# Editing a nanobody against a Myb/SANT-like DNA-binding domain-containing protein

The nanobody covered a largely helical surface on a Myb/SANT-like DNA-binding domain-containing protein from Pleurodeles waltl. Small and aliphatic residues lay there among polar and charged ones, with neighbouring loops completing the site. All structures and changes in binding described here were computed, and none was measured.

Target sequence: MARASGERAPAFTAQELEKLVDGDLPQYTLFYGPPDQQVSAHQKKDIWRAIAKDVRTLGVHHRRSTHCRKRWEDIRRWSKKTAEAQLGMASQRGRGARRTMTPLMFRILAVAYPELDGRLRESQQT

Starting nanobody: EVQLVESGGGLVQAGGSLRLSCVASGIDISTNSMAWYRQPPGNERDWVATIFKEFPVYADSVKGRFTVSRDNAKNTLYLQMNSLEPEDTATYYCWDPTNKIWGQGTLVTVSS

Predicted starting complex, target first:
């Protein structure tokens, strides 16, 4: 039963986040590629409903498709910021330097931000 | 080693039906998104259909005529093609976007 409006749903677990990534990254071009390679807005909503259904199989919380999409957008943005901070990019050096890239973030970077991914791999070889 | 092998292509008359198969080895396709693309002669590859878990998505040009499915026990992706038209003539490829692996393709020719 839903809680009162003053309380937030629990944070996504690591396993829930993995299912979001498993659901989005294989379709990355269909979501974000050139317009003639993208699926329709209706089909994007249908895919997000399927991702949310998959996330709910974990039995942690009833995640709606819009919440899954929003969380995915947040972790994608966060992965970019964390990578930029670790590369010492001037405008983002401060608080981002306290974060550590996770295996999930590297998966996101490899598909969504391949230039940052390449630079991080080079810097970690030294 | 990951391999995708398509089969089931051939010559069929317009209005006919054909079933394509893509047998995967080295991966478990039940957990991945899998896709079909096609390349008409002299053209670039076009997306045809994707299946994520049990949820299929189709290009508008094939919606209602094509059905993508998979058999987890056989680790095989299928494309059932009905009401075929000459513009469906192409080499059909299965695609694993997770491992970035294409199959070798199977030729479908639809004659009038």
């Amino acid at each position: 039963m839903a809680r009162a409006s003053g309380e937030r749903a629990p944070a996504f677990t690591a396993q829930e986040l993995e299912k979001l990534v498993d659901g989005d990254l294989p379709q990355y071009t269909l979501f974000y590629g050139p317009p003639d390679q993208q699926v329709s807005a209706h089909q994007k909503k249908d895919i997000w409903r399927a991702i949310a259904k998959d996330v709910r199989t974990l039995g942690v919380h009833h995640r709606r498709s819009t919440h899954c999409r929003k969380r995915w957008e947040d972790i994608r943005r966060w992965s970019k910021k964390t990578a930029e901070a670790q590369l010492g990019m001037a405008s983002q050096r401060g608080r981002g330097a306290r974060r550590t890239m996770t295996p999930l973030m590297f998966r996101i970077l490899a598909v969504a931000y391949p230039e940052l991914d390449g630079r991080l791999r080079e810097s970690q070889q030294t | 080693e990951v391999q995708l092998v398509e089969s089931g292509g051939g010559l069929v008359q317009a209005g006919g039906s054909l079933r394509l198969s893509c047998v995967a080895s080295g991966i478990d396709i039940s957990t991945n998104s899998m896709a079909w693309y096609r390349q008409p002669p002299g053209n670039e590859r076009d997306w045809v259909a994707t299946i994520f878990k049990e949820f299929p998505v189709y290009a508008d040009s094939v919606k209602g005529r094509f059905t993508v499915s998979r058999d987890n026990a056989k680790n095989t992706l299928y494309l059932q093609m009905n009401s075929l038209e000459p513009e469906d003539t192409a080499t059909y490829y299965c695609w694993d976007p997770t491992n970035k692996i294409w199959g070798q393709g199977t030729l479908v020719t639809v004659s009038s």

Residues are numbered sequentially along each chain, without an antibody numbering scheme, and edits always refer to the binder. Each mutant was made from, and compared with, the best design so far, initially the starting nanobody.

## 1. S33N+V57Y

S33N+V57Y was expected to hurt binding. Binder S33, in CDR1, had packed against target P26 and hydrogen-bonded to target Q27, while binder V57, in CDR2, had rested on target Q43 and I47. The mutant could not be placed reliably on the target. Both edits added bulk at existing contacts, and their effects could not be separated.

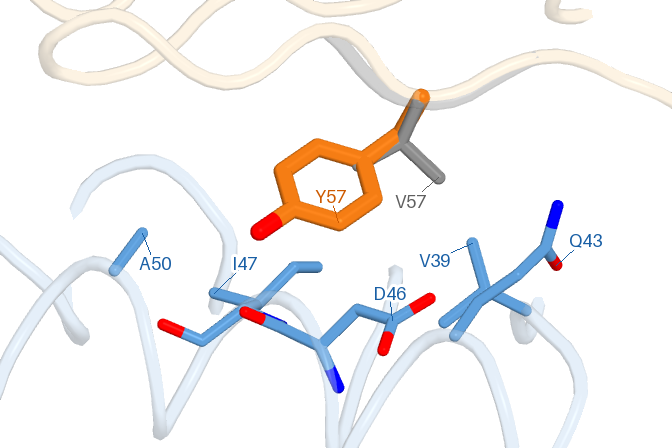
V57Y laid onto the earlier design's pose near target Q43 and I47, with the old side chain gray, the new one orange and target residues blue. These views use one predicted model apiece and draw its polar contacts as dashes; the description keeps to bonds found in a majority of the models.

## 2. V57H

On its own, V57H was also expected to hurt. It replaced the compact, nonpolar valine with a polar ring, and the resulting pose was uncertain. Histidine may have been a poor match in shape or polarity for the aliphatic side chain of target I47.

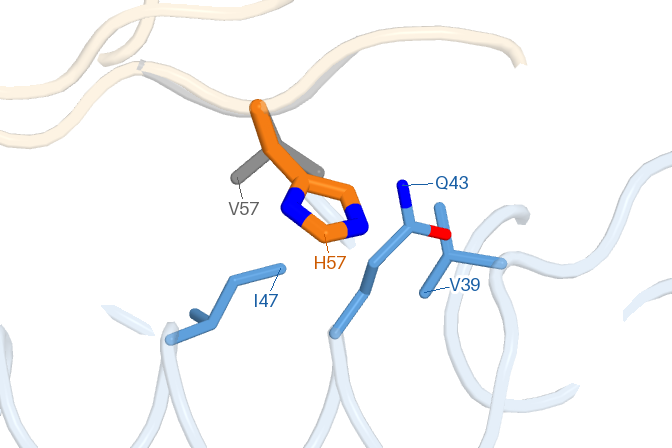
V57H laid onto the earlier design's pose, with target V39, Q43 and I47.

## 3. S33D

The prediction for S33D was weaker binding, with no dependable pose. Aspartate removed the hydroxyl from the residue that had hydrogen-bonded to target Q27. It also brought a negative charge to a region near target D22, which may have been unfavorable.

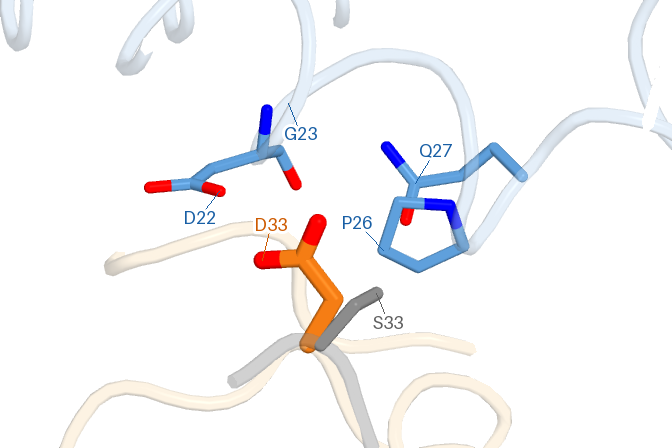
S33D laid onto the earlier design's pose, with target D22, G23, P26 and Q27.

## 4. S33W

S33W was expected to make little difference and was not kept. A large ring might have traded serine's hydrogen bond for packing near target P26, but the pose was too uncertain to show this. The result argued against a simple size limit at this position.

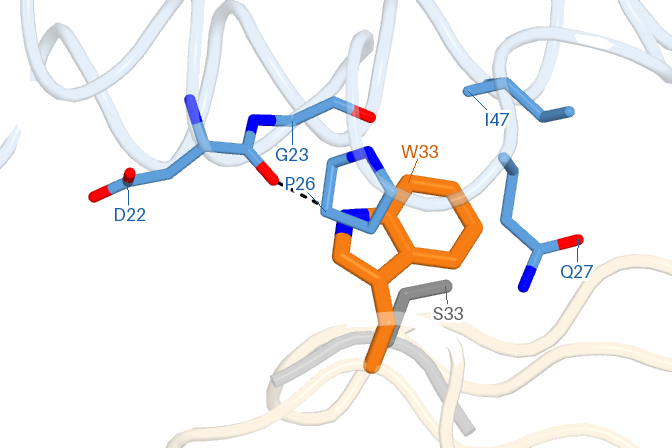
S33W with target D22, G23, P26, Q27 and I47.

## 5. F55N

Binding was expected to suffer with F55N. In CDR2, binder F55 had covered the methyl group of target A50, whereas the asparagine mutant found no convincing placement. A small polar amide was probably a poor substitute for that hydrophobic cover.

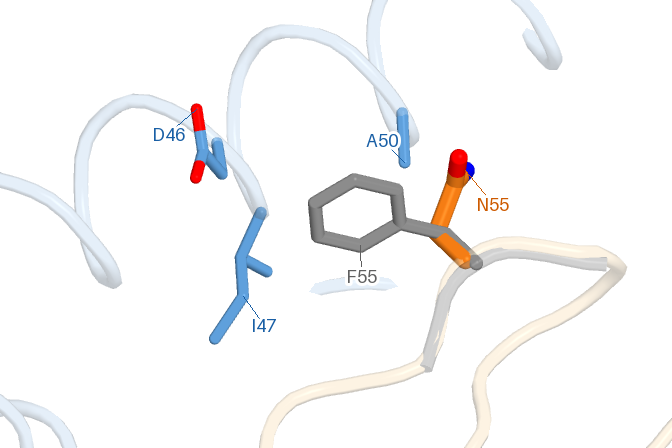
F55N laid onto the earlier design's pose, with target D46, I47 and A50.

## 6. F52W

F52W was expected to help, and it became the best design so far. Binder F52, in CDR2, had packed against target G23, A50, I51 and D54. Tryptophan kept G23, I51 and D54, gave up A50, reached target D22 and P26, and hydrogen-bonded to the D22 backbone. Elsewhere, binder K53 gained a salt bridge to target D54, and binder P97 drew away from target P26.

Glycine has no side chain, so target G23 plausibly left room for the broader ring, which also offered an NH donor that phenylalanine lacks.

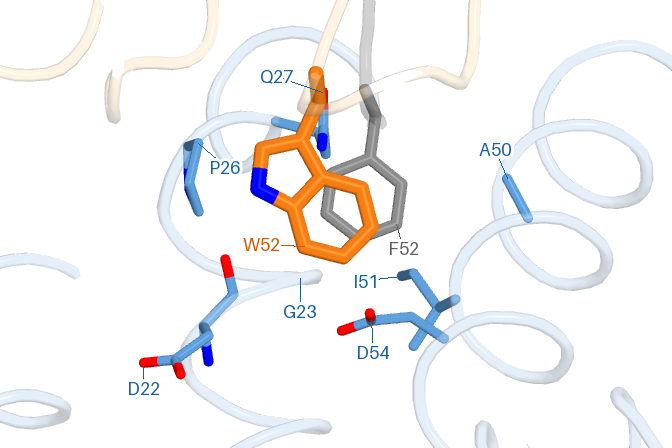
F52W with target D22, G23, P26, Q27, A50, I51 and D54.

## 7. S33N

Tested alone in the design carrying W52, S33N was expected to hurt considerably. No reliable pose replaced serine's contacts with target P26 and Q27. Asparagine can form hydrogen bonds too, but its longer reach and different geometry may not have suited this spot.

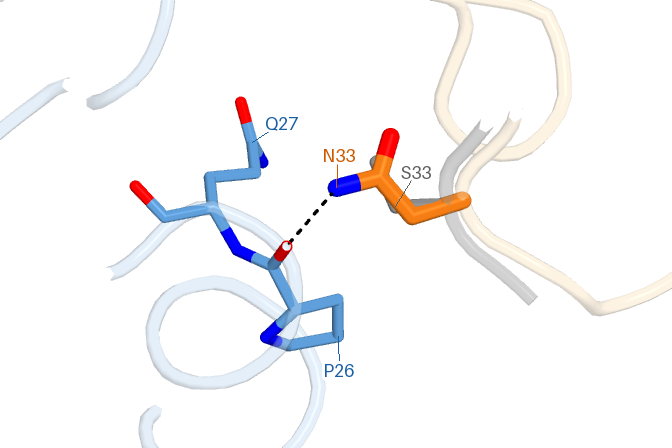
S33N beside target P26 and Q27.

## 8. T50R

A large loss of predicted binding followed T50R. Binder T50, in CDR2, had packed against target L30, and the mutant's placement was unresolved. A long, charged arginine was probably hard to accommodate where a short side chain had met a leucine.

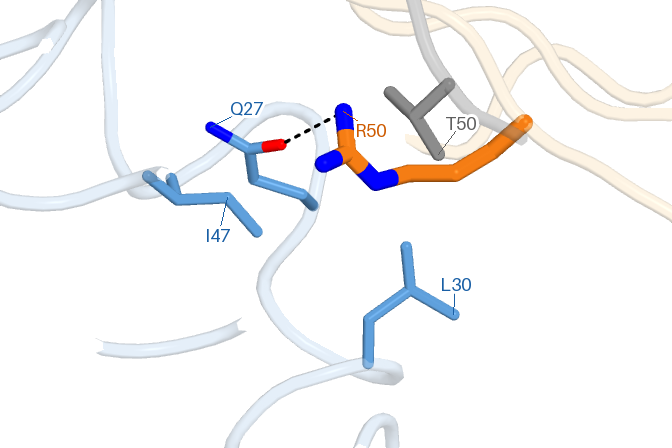
T50R with target Q27, L30 and I47.

## 9. K53H+A59Q

Together, the CDR2 edits K53H+A59Q were expected to hurt badly. Binder K53 had packed against target D54 and formed a salt bridge with it, despite the like charge of target K19 nearby. Binder A59 had only grazed target Q43.

The mutant had no trustworthy pose. Histidine is shorter than lysine and mostly neutral, so loss of the salt bridge was a plausible cause, although A59Q could also have contributed.

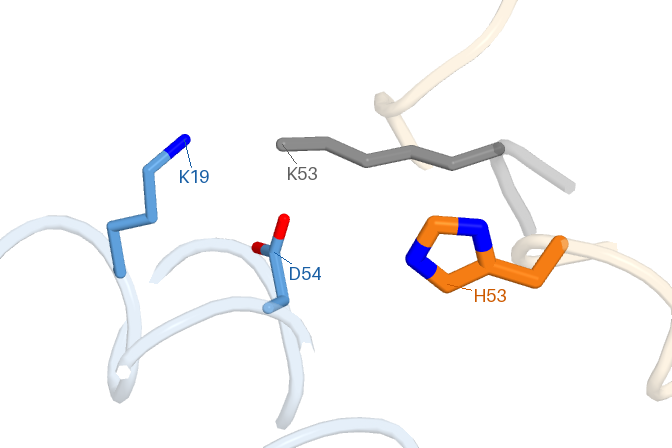
K53H near target K19 and D54.

## 10. T50L+W52D

T50L+W52D was expected to be much worse for binding. Leucine enlarged the residue that met target L30. Aspartate removed the ring spanning target D22, G23, P26, I51 and D54, and introduced a negative charge near those two aspartates. Lost packing and repulsion were likely costs, but the pose was uncertain and neither edit was tested alone.

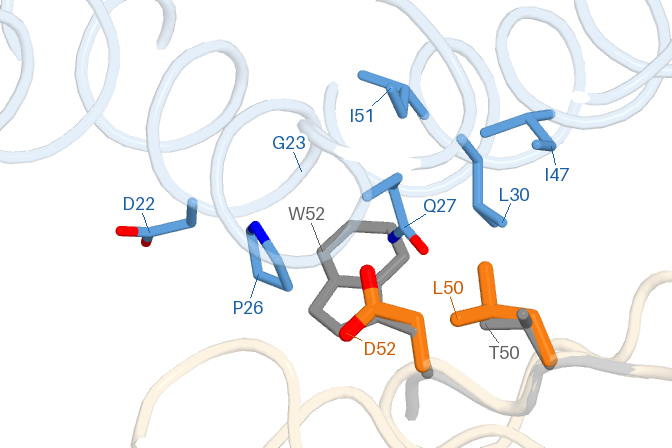
T50L+W52D laid onto the earlier design's pose, with target residues including D22, G23, L30 and I51.

## 11. P97G

P97G, in CDR3, was expected to help and was carried forward. Proline and glycine both made only marginal contact with target P26. Binder W52 meanwhile lost its packing on target D22 and P26 and its hydrogen bond to the D22 backbone, so that bond appeared dispensable.

The contacts did not explain the gain. Replacing a rigid proline with glycine may have let the loop settle more comfortably.

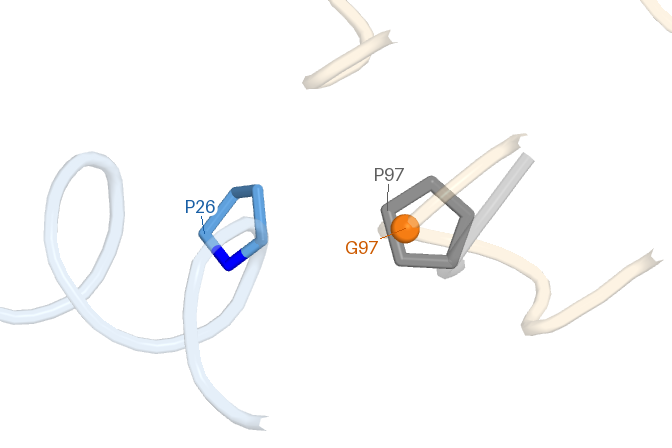
P97G beside target P26.

## 12. V57L+N99S

Predicted binding improved with V57L+N99S, which became the best design so far. By this stage binder V57 lay against target D46 and I47, and leucine kept both contacts while also reaching target Q43. Binder position 99, in CDR3, had no stable contact as either asparagine or serine.

Leucine's extra reach without added polarity offered a likely explanation, consistent with the earlier setback for histidine. A contribution from N99S could not be excluded.

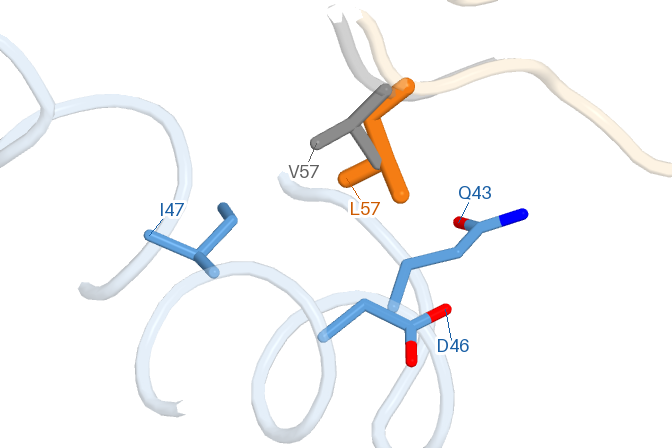
V57L with target Q43, D46 and I47.

## 13. G97W

G97W was expected to hurt severely. Where glycine had hardly touched target P26, tryptophan packed against it and hydrogen-bonded to its backbone. The pose shifted, however. Binder framework residue W47 gained packing on target L30, binder S33 lost packing on target Q27, and binder Y37 lost its packing and backbone hydrogen bond with target Q37.

New local contacts thus did not guarantee a better prediction. The bulky ring may have cost the loop the freedom that glycine allowed.

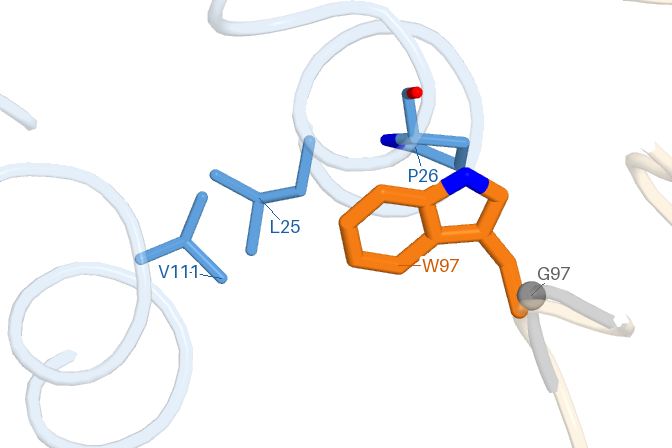
G97W with target L25, P26 and V111, the old binder laid onto the new pose.

## 14. D28A

D28A was expected neither to help nor to hurt, and it was not retained. This CDR1 position had no lasting target contact before or after the edit, consistent with its charge mattering little to the interface.

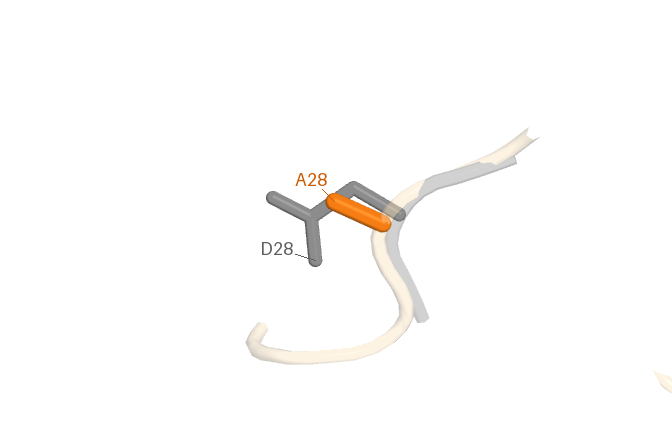
D28A, with no target residue close enough to be drawn.

## 15. T50F+W52M

The pair T50F+W52M was expected to weaken binding sharply and gave no credible pose. Binder T50 had contacted target L30, while binder W52 now covered target G23, Q27, A50, I51 and D54. Both replacements were hydrophobic, so nonpolar character alone seemed insufficient. Phenylalanine may have crowded position 50, flexible methionine may have covered less than the flat indole, or both.

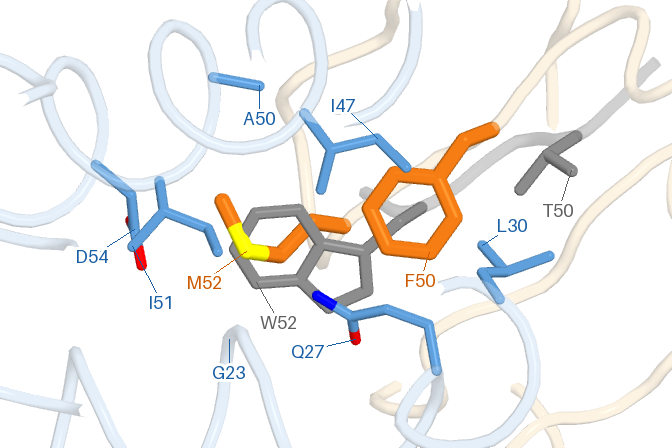
T50F+W52M with target residues including G23, L30, A50 and I51.

## 16. T31Q+F55L

Expected binding stayed about level with T31Q+F55L, and the pair was set aside. Binder position 31, in CDR1, made no consistent contact in either form. Binder F55 had packed against target A50 and K53, whereas leucine lay against target D46 and I47, apparently exchanging one patch of helix for another.

The pose also moved. Binder S33 swapped packing on target Q27 for a hydrogen bond, binder W47 gained target L30, and binder Y37 lost its packing and hydrogen bond with target Q37. These gains and losses may have roughly cancelled.

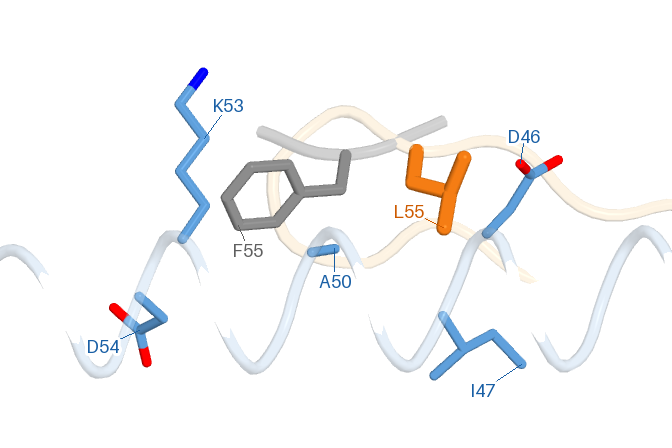
F55L with target D46, I47, A50, K53 and D54.

## 17. S33K+W95Y

S33K+W95Y was expected to hurt greatly. Binder S33 had packed against target P26 and Q27, and binder W95, in CDR3, against target T29. The mutant could not be positioned with confidence. Lysine added length and charge beside an uncharged loop, while tyrosine reduced the aromatic surface, and either could have been responsible.

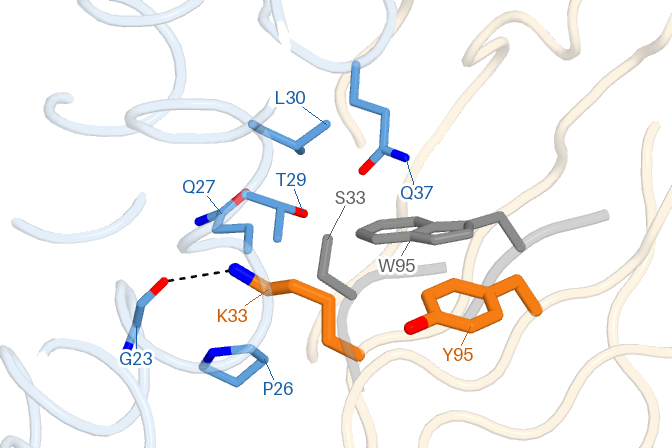
S33K+W95Y with target residues including P26, Q27 and T29.

## 18. T98M

In CDR3, T98M was expected to hurt. Threonine had only brushed target P26, and methionine packed against it, but binder L57 lost its contact with target Q43. As with G97W, more contact with this proline came with losses elsewhere, perhaps because the added bulk altered how the nanobody sat.

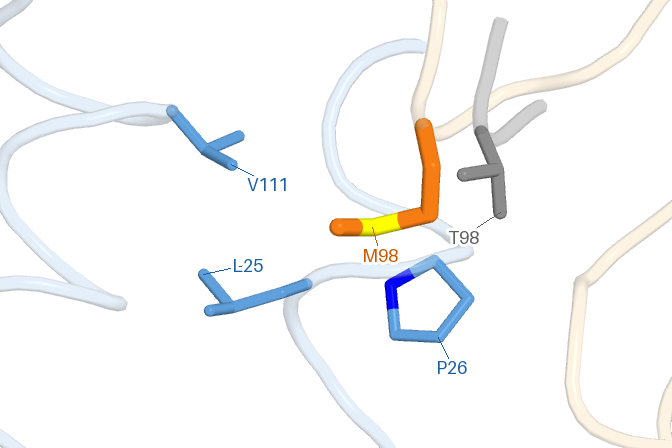
T98M with target L25, P26 and V111.

## 19. F55L+P56K

F55L+P56K was expected to help and was adopted. Leucine gave up phenylalanine's contact with target K53 and gained target D46 and I47, this time keeping target A50. Neither proline nor lysine at binder position 56, also in CDR2, held a steady contact. As in mutant 16, binder S33 exchanged packing for a hydrogen bond to target Q27, binder W47 gained target L30, and binder Y37 lost its contacts with target Q37.

Because F55L had left the prediction unchanged alongside T31Q, its partner edit appeared to matter. Removing the adjacent proline may have let leucine cover both I47 and A50, although neither edit was isolated.

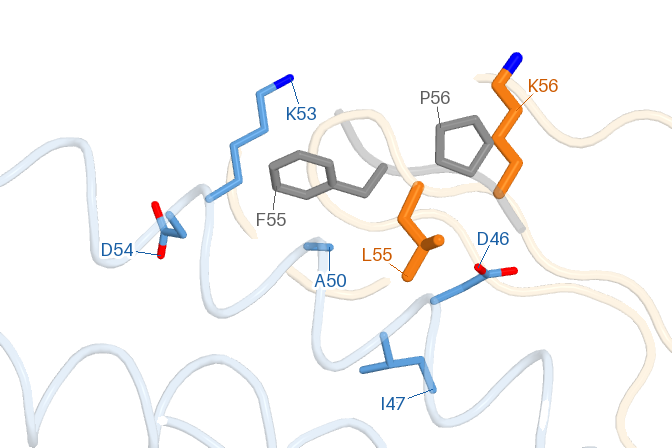
F55L+P56K with target D46, I47, A50, K53 and D54.

## The resulting design

The best design overall was mutant 19, carrying F52W+F55L+P56K+V57L+P97G+N99S. It was predicted to bind far better than the starting nanobody, with moderate confidence in the modelled interface.

Final nanobody: EVQLVESGGGLVQAGGSLRLSCVASGIDISTNSMAWYRQPPGNERDWVATIWKELKLYADSVKGRFTVSRDNAKNTLYLQMNSLEPEDTATYYCWDGTSKIWGQGTLVTVSS

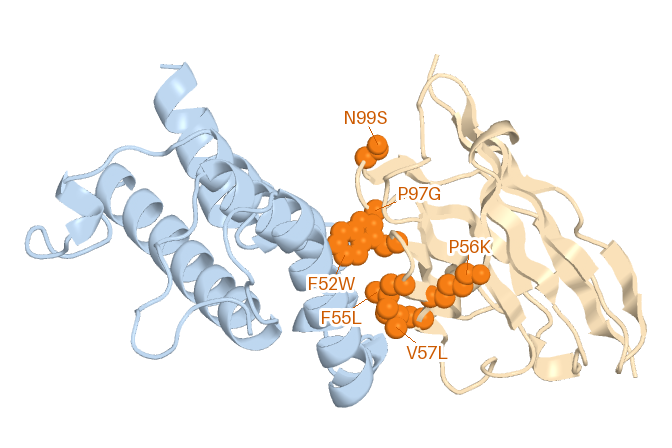
The whole final complex, with the target pale blue, the binder pale orange and side chains that differ from the start shown as orange spheres.

## What the predictions favored against this target

The predictions favored a hydrophobic CDR2 face against the target's helices. Binder position 52 did best with a broad tryptophan ring over target G23, A50 and I51. Leucines at binder positions 55 and 57, each introduced with another edit, together covered target Q43, D46, I47 and A50. Binder framework residue W47 extended the nonpolar contact to target L30 and V39.

Polar contacts surrounded this core. Binder K53 paired with target D54, and binder E54 with target K53, supporting a positive and a negative side chain at those respective binder positions. The small, polar binder S33 packed against target P26 and hydrogen-bonded to target Q27. Binder Y58 made a backbone hydrogen bond with target Q43, and binder K100 bonded to the backbone of target L25.

The predictions favored keeping the short threonine at binder position 50 and using glycine at 97. They disfavored asparagine or aspartate at 33, asparagine at 55, histidine at 57, arginine at 50, and bulky CDR3 side chains at 97 or 98, even when these added contact with target P26.